# Designing a minibinder for an Acinetobacter repressor-like protein

The binder covers a mostly helical surface on a Tetracyclin repressor-like C-terminal domain-containing protein from Acinetobacter. Several phenylalanines lie across this surface, among charged and polar side chains.

Target sequence: MKKIDLTNFEGTADRLGEQVFKQLIAPMLDEMKSQNPDSAKLFAFSILWLGLASYANQFEPEGAKKSINFTVDKFMSAFDEFNKRPS

Starting binder, 93 residues: SNKNPIGDTPEDREGYDALLDFLADLAILYLHEFRNAGKKGTPEYREVFQEAIGKMERHVAELAELAKVSPKAANYHIQAEDSLAHARAELAQ

Predicted complex (target, then binder):
């Protein structure tokens, strides 16, 4: 894996996270999915858990829990709406 | 240390709620792109992309107003505006 030089990155922190995901993690997921779909699910789950740990560790447990629960609720609501779309 | 990522005021909570709505729409935009990569350029694909941008724009506008009274929302506004600009640029291609 190439090292990322954060000192020269343009944009905000959330944009950096988006770029890392779209340019590195997503292609790895696509390759795993084509070769072994169960590996892709496990990899995505691992990224999810480590992201949760990294995020939660920055806050008091009660605040982290509220924040994560709100995040899950917002995402799942949007996800359910998206899945109702005709395609 | 920051004990409460949501904040202490009603305006802080409203800003956090708007940020989460924005990020959920951004994640759904990613899912749309991921599931429909072979259909880029079709009117149907672009319509969904445009709808997502519209929702994100409303949340950025809400964050801009809250930024006047909430330092947390001001930070969220900067972050969301940058992500929105990127999404708009991607649609224009």
């Amino acid at each position: 894996m190439k090292k990322i030089d954060l000192t020269n990155f343009e944009g905000t922190a959330d944009r950096l996270g988006e770029q890392v995901f779209k340019q590195l993690i997503a292609p790895m997921l696509d390759e795993m999915k084509s070769q072994n779909p169960d590996s892709a699910k496990l990899f995505a789950f691992s990224i999810l858990w480590l992201g949760l740990a990294s995020y939660a560790n920055q806050f008091e447990p009660e605040g982290a829990k509220k924040s994560i629960n709100f995040t899950v609720d917002k995402f799942m609501s949007a996800f359910d709406e998206f899945n109702k779309r005709p395609s | 240390s920051n004990k409460n990522p949501i904040g202490d005021t009603p305006e802080d909570r409203e800003g956090y709620d708007a940020l989460l709505d924005f990020l959920a729409d951004l994640a759904i935009l990613y899912l749309h792109e991921f599931r429909n990569a072979g259909k880029k350029g079709t009117p149907e694909y672009r319509e969904v992309f445009q709808e997502a941008i519209g929702k994100m724009e409303r949340h950025v506008a809400e964050l801009a107003e809250l930024a006047k009274v909430s330092p947390k929302a001001a930070n969220y506004h900067i972050q969301a505006e940058d992500s929105l600009a990127h999404a708009r640029a991607e649609l224009a291609q």

All structures and outcomes here are computed predictions, untested by experiment. Each variant makes one change to the binder and is compared with the running best, initially the starting design.

## Tyrosine in place of Leu19

Leu19, in the binder's first helix, makes no steady target contact. What does tyrosine do here?

Prediction: The change is expected to help, and it joins the running best. Tyr19 hydrogen-bonds to the target's Asp14, probably through its hydroxyl. That apparently outweighs losses elsewhere, including binder Ser83's bond to the same aspartate.

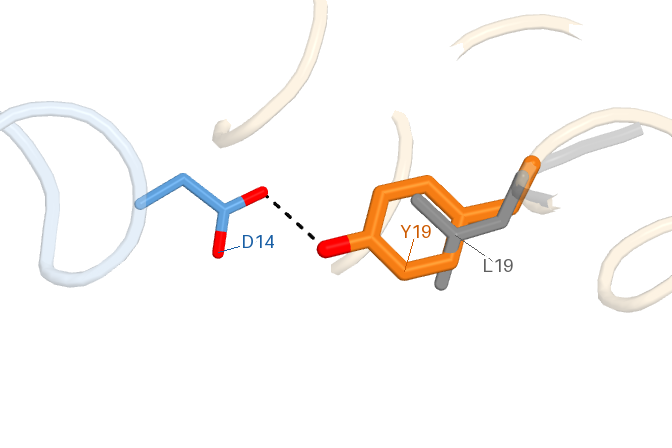
Tyrosine (orange) in place of Leu19 (gray), with the target's Asp14 (blue). These views use one predicted model apiece and draw its polar contacts as dashes; some don't hold up in repeat predictions, and the text doesn't count them.

## Lysine in place of Pro5

The binder's loop residue Pro5 rests against the target's Phe59, Gly63 and Ser67. How does lysine fare?

Prediction: Lysine is predicted to impair binding severely. No reliable bound arrangement emerges, so its contacts are unknown. Proline's compact ring and backbone rigidity may both matter.

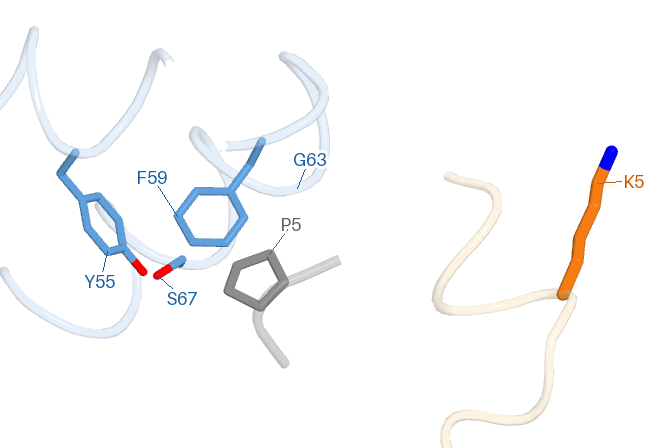
Lysine in place of Pro5, overlaid on the earlier pose, with the target's Tyr55, Phe59, Gly63 and Ser67.

## Glutamine in place of Leu31

Leu31, in the binder's first helix, nestles against the target's Phe75 and Phe79. What follows from a polar side chain?

Prediction: Glutamine is predicted to destabilize the complex greatly, leaving the binder's placement uncertain. An amide probably pays to shed water among these rings without finding hydrogen-bond partners.

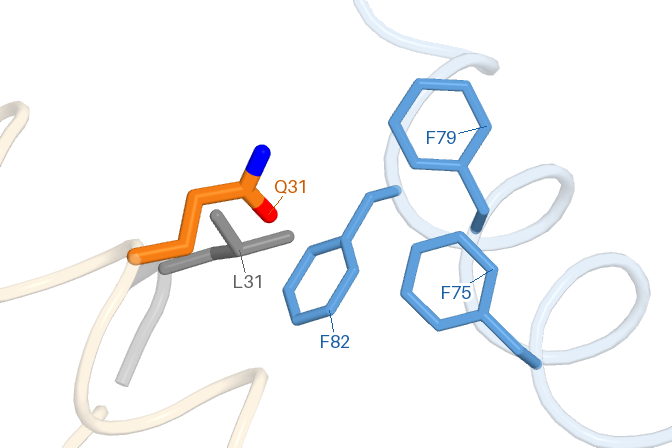
Glutamine in place of Leu31, with the target's Phe75, Phe79 and Phe82.

## Phenylalanine in place of Arg35

The binder's Arg35 lies against the target's Phe82 and hydrogen-bonds to its Asn83. How does an aromatic ring compare?

Prediction: The change is expected to hurt badly, and no dependable pose is found. Phenylalanine cannot supply the hydrogen bond, and its rigid ring may fit poorly.

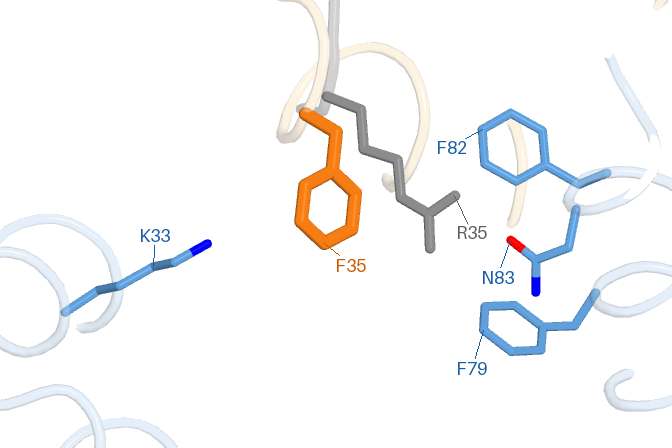
Phenylalanine in place of Arg35, with the target's Lys33, Phe79, Phe82 and Asn83.

## Aspartate in place of Glu33

The binder's Glu33 forms a salt bridge with the target's Lys22. What happens with a shorter acid?

Prediction: Aspartate is predicted to impair binding. It keeps the charge but has no steady target contact, suggesting that the bridge needs glutamate's reach.

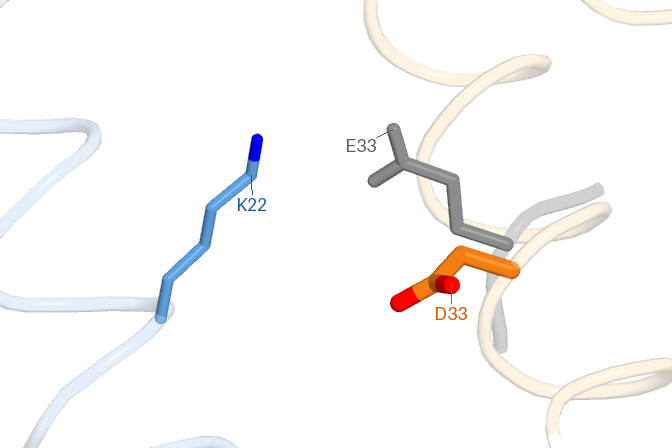
Aspartate in place of Glu33, with the target's Lys22.

## Glutamine in place of Lys39

Lys39 sits in a binder loop without a lasting target contact. Does removing its charge matter?

Prediction: Binding is expected to stay about the same, and Lys39 remains. Glutamine also makes no steady contact, which likely explains the indifference.

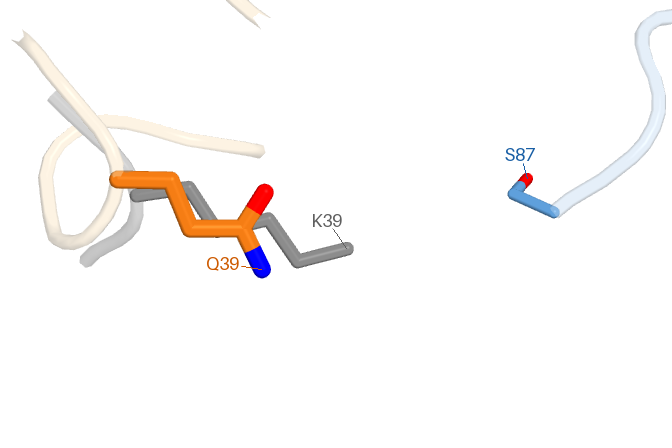
Glutamine in place of Lys39, with the target's Ser87.

## Phenylalanine in place of Pro5

The binder's Pro5 touches the target's Phe59, Gly63 and Ser67. What does a large nonpolar ring do there?

Prediction: A large destabilization of the complex is predicted, again without a trustworthy pose. Since lysine also fares poorly, shape or loop stiffness seems more important than charge.

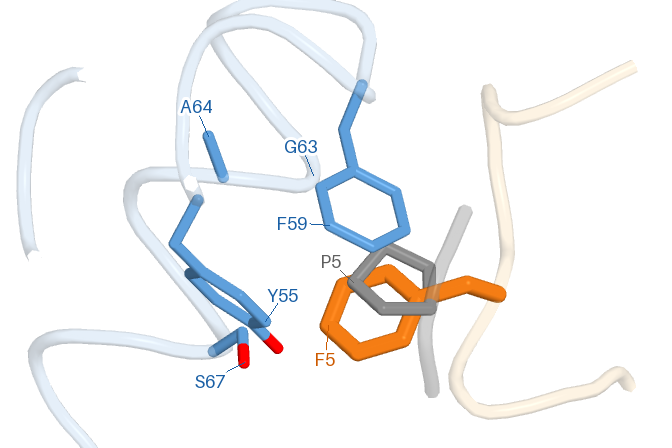
Phenylalanine in place of Pro5, with the target's Tyr55, Phe59, Gly63, Ala64 and Ser67.

## Glutamine in place of Leu23

Leu23, in the binder's first helix, only grazes the target's Asp14. What is the effect of an amide?

Prediction: Glutamine is predicted to improve binding greatly, and the running best now carries it alongside Tyr19. Gln23 hydrogen-bonds to Asp14, plausibly giving the carboxylate a partner that leucine cannot be. The binder's Leu26 also gains contact with the target's Glu18.

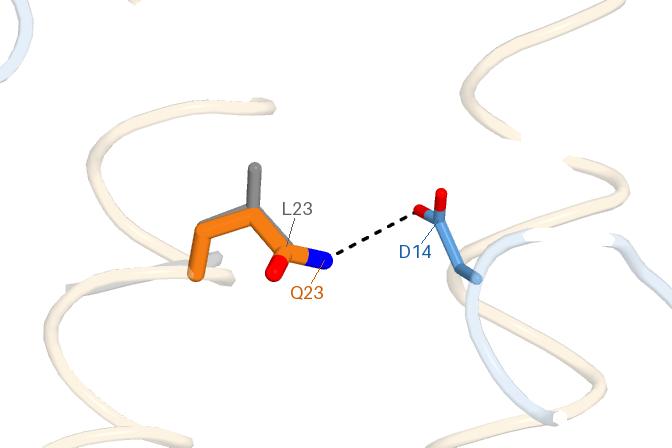
Glutamine in place of Leu23, with the target's Asp14.

## Tyrosine in place of His86

His86, in the binder's third helix, leans on the target's Arg15. How does a different ring perform?

Prediction: Tyrosine is expected to make little difference, so histidine stays. Tyr86 leans on Arg15 too, suggesting that either flat ring serves.

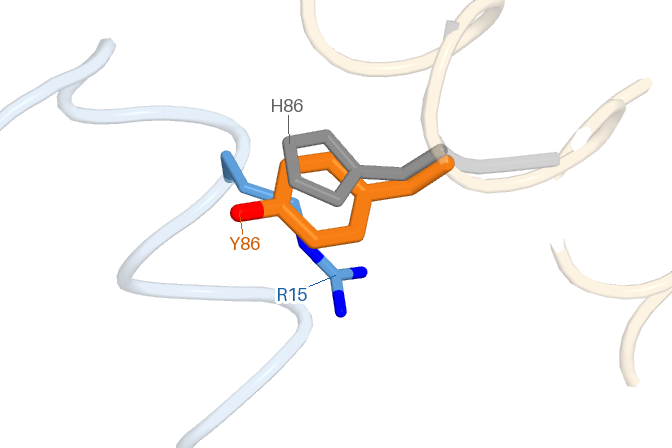
Tyrosine in place of His86, with the target's Arg15.

## Leucine in place of Pro5

The binder's Pro5 sits against the target's Phe59, Gly63 and Ser67. What about an aliphatic replacement?

Prediction: Leucine is expected to hurt considerably. It touches the target's Tyr55 and Phe59 but leaves Gly63 and Ser67, and binder Lys3 loses its backbone hydrogen bond to target Glu60. Together, the replacements suggest that proline's geometry positions this loop.

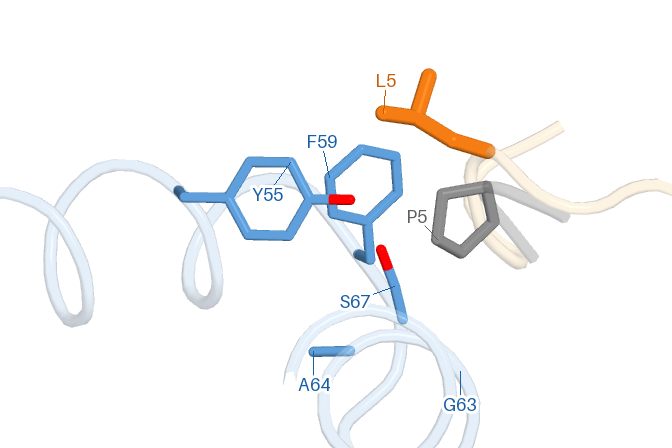
Leucine in place of Pro5, with the target's Tyr55, Phe59, Gly63, Ala64 and Ser67.

## Tyrosine in place of Leu26

Leu26, in the binder's first helix, contacts the target's Glu18. What does tyrosine bring?

Prediction: The complex is predicted to be about as stable as before, and the change is set aside. Tyr26 touches and hydrogen-bonds to Glu18, but binder Gln23 loses its bond to target Asp14. Gain and loss may cancel.

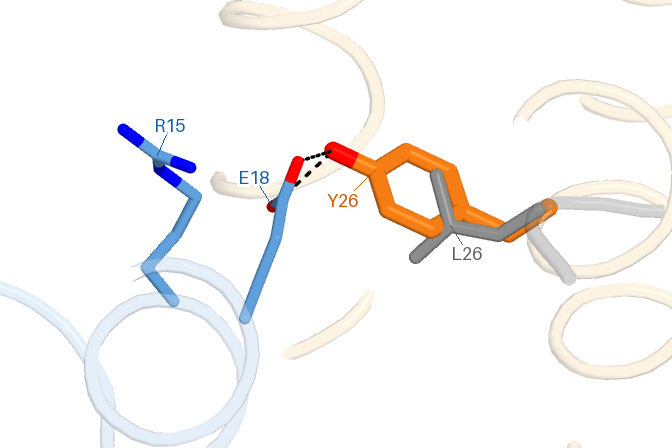
Tyrosine in place of Leu26, with the target's Arg15 and Glu18.

## Methionine in place of Arg35

The binder's Arg35 meets both Phe82 and Asn83 of the target. How does a flexible, nonpolar chain do?

Prediction: Methionine is predicted to destabilize the complex, though less than phenylalanine. It keeps the Phe82 contact but loses the Asn83 hydrogen bond, so arginine's polar tip probably contributes.

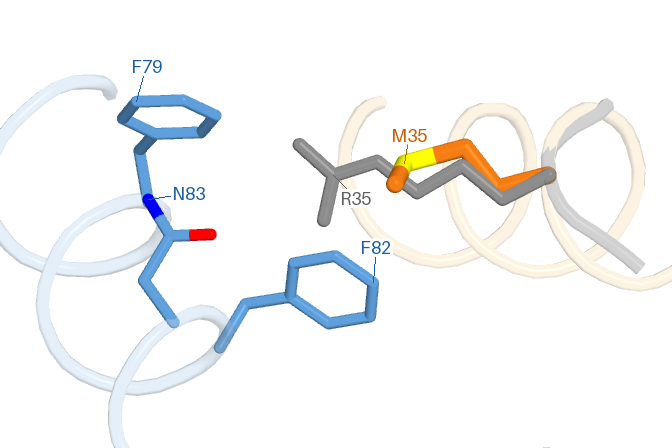
Methionine in place of Arg35, with the target's Phe79, Phe82 and Asn83.

## Alanine in place of Glu51

Glu51, in the binder's second helix, forms a salt bridge with the target's Arg85. What does trimming it do?

Prediction: Essentially unchanged binding is expected, and glutamate is retained. The bridge disappears, and binder Lys55 sits near the similarly charged Arg85. The contacts do not explain why this costs so little.

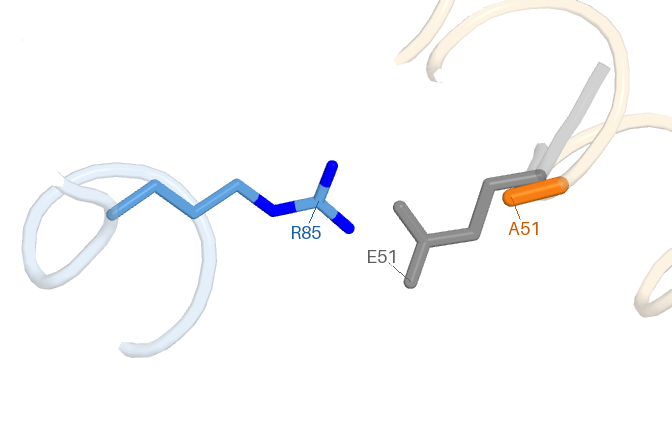
Alanine in place of Glu51, with the target's Arg85.

## Tyrosine in place of Asp82

Asp82, in the binder's third helix, hydrogen-bonds to the backbone and side chain of the target's Thr12 and touches its Arg15. How does tyrosine compare?

Prediction: The change is predicted to impair binding sharply. Tyr82 still touches both residues but trades the Thr12 bonds for one to the target's Gly11 backbone. A small acid likely suits this spot beside an arginine better.

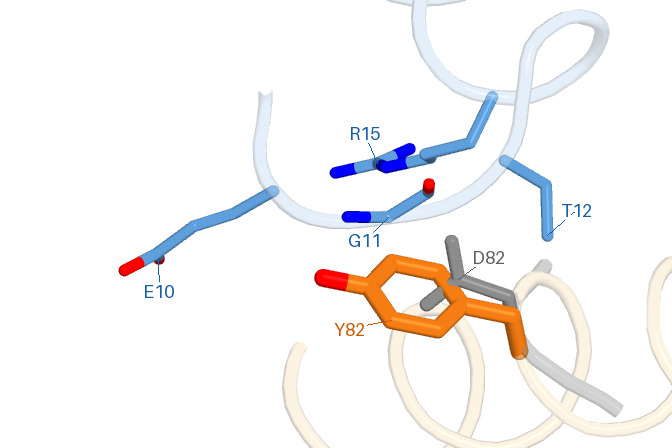
Tyrosine in place of Asp82, with the target's Glu10, Gly11, Thr12 and Arg15.

## Asparagine in place of Arg13

Arg13, in the binder's first helix, brushes the target's Phe70. What comes of shortening it?

Prediction: Asparagine is expected neither to help nor to hurt appreciably, and is not adopted. The contact vanishes, but the binder's Tyr16 and Leu20 may cover Phe70 well enough.

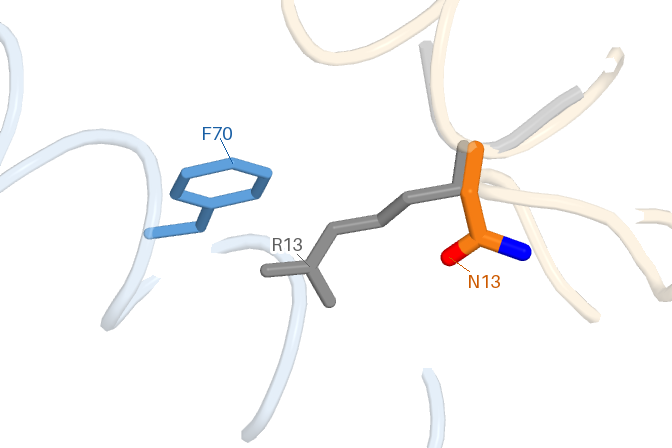
Asparagine in place of Arg13, with the target's Phe70.

## Phenylalanine in place of Ala24

Ala24, in the binder's first helix, makes only glancing contact with the target's Lys74, Phe75 and Ala78. What does added bulk do?

Prediction: Phenylalanine is predicted to destabilize the complex substantially. It presses against the target's Phe75, Ala78 and Phe79, while binder Tyr16 shifts from target Tyr55 and Ser67 to Thr71. The ring probably wedges the helix out of position.

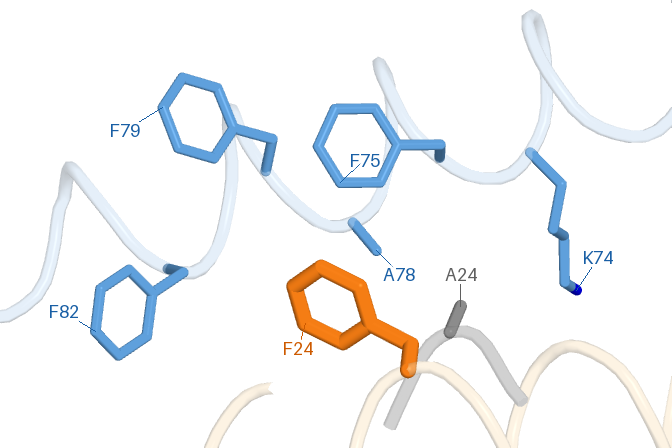
Phenylalanine in place of Ala24, with the target's Lys74, Phe75, Ala78, Phe79 and Phe82.

## Leucine in place of Gln79

Gln79, in the binder's third helix, touches the target's Thr12 and Asp14 and hydrogen-bonds to the Asp14 backbone. How does leucine fare?

Prediction: This variant is expected to hurt binding badly. Leu79 touches the same residues without the hydrogen bond, and binder Gln23 also lets go of Asp14. The amide may hold this polar network together.

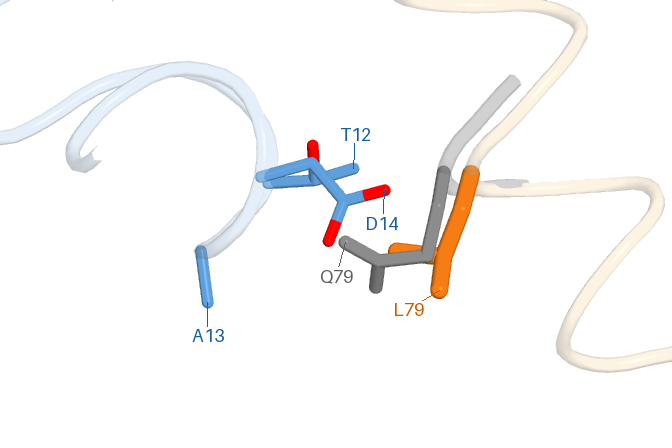
Leucine in place of Gln79, with the target's Thr12, Ala13 and Asp14.

## Asparagine in place of Leu26

The binder's Leu26 rests on the target's Glu18. What does a small amide do here?

Prediction: Asparagine is predicted to stabilize the complex and enters the running best, despite lost contacts elsewhere, including binder Tyr16's bond to target Tyr55. Asn26 hydrogen-bonds to Glu18. Unlike tyrosine, it preserves the bond from binder Gln23 to target Asp14, perhaps because it is smaller.

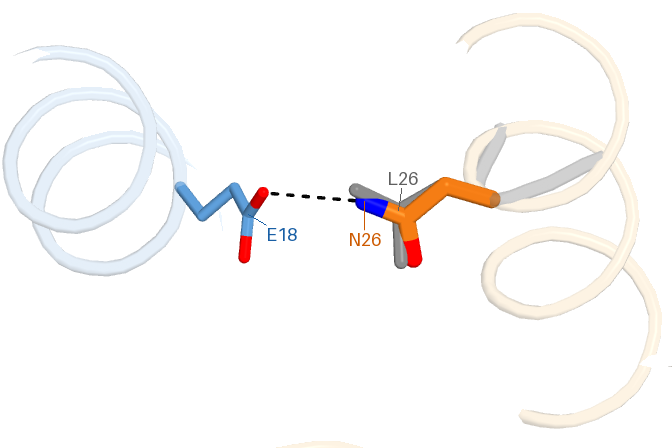
Asparagine in place of Leu26, with the target's Glu18.

## Phenylalanine in place of Tyr19

The binder's Tyr19 hydrogen-bonds to the target's Asp14. What happens without its hydroxyl?

Prediction: Phenylalanine is predicted to impair binding greatly. It scarcely reaches Asp14, and binder Asn26 and Ser83 lose their bonds to target Glu18. The hydroxyl, more than the ring, seems to be tyrosine's advantage over leucine.

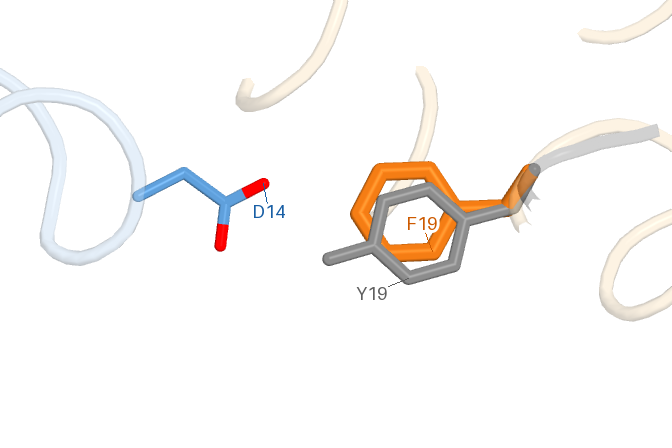
Phenylalanine in place of Tyr19, with the target's Asp14.

## The best design

The overall best carries tyrosine in place of Leu19, glutamine in place of Leu23 and asparagine in place of Leu26. It is predicted to improve binding greatly over the start, with a confidently modelled interface.

Final sequence: SNKNPIGDTPEDREGYDAYLDFQADNAILYLHEFRNAGKKGTPEYREVFQEAIGKMERHVAELAELAKVSPKAANYHIQAEDSLAHARAELAQ

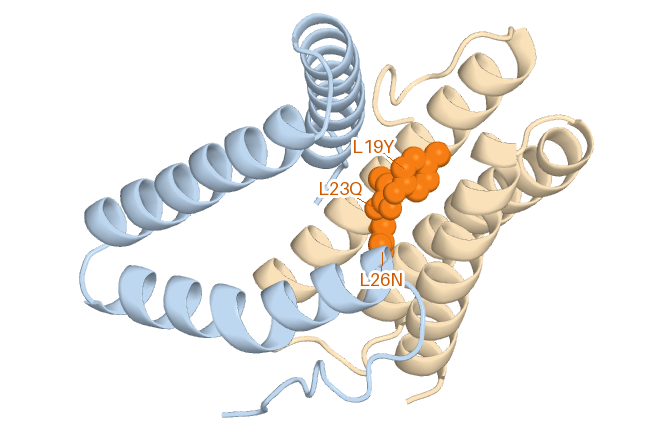
The final complex, with the target pale blue, the binder pale orange and the changed side chains as orange spheres.

## What this target wants

At the target's acidic Asp14 and Glu18, the predictions favor hydrogen-bond donors over leucine: tyrosine at binder position 19, glutamine at 23 and asparagine at 26. Nearby, they favor keeping the binder's Gln79 and Asp82, which bond to the target's backbone.

Along the target's Phe75 and Phe79, they favor nonpolar Leu31 and small Ala24 on the binder. Its Pro5 suits the surface by target Phe59, its Glu33 reaches target Lys22, and its Arg35 serves both Phe82 and Asn83 of the target. The binder's Tyr16, Leu20 and Ile28 also line the modelled interface but are not varied, while positions 13, 39, 51 and 86 tolerate the changes tried.

The predictions argue against replacing the binder's Pro5, adding bulk at 24 or 82, making 31 polar, shortening 33, or removing the hydrogen-bonding groups at 19, 35 and 79.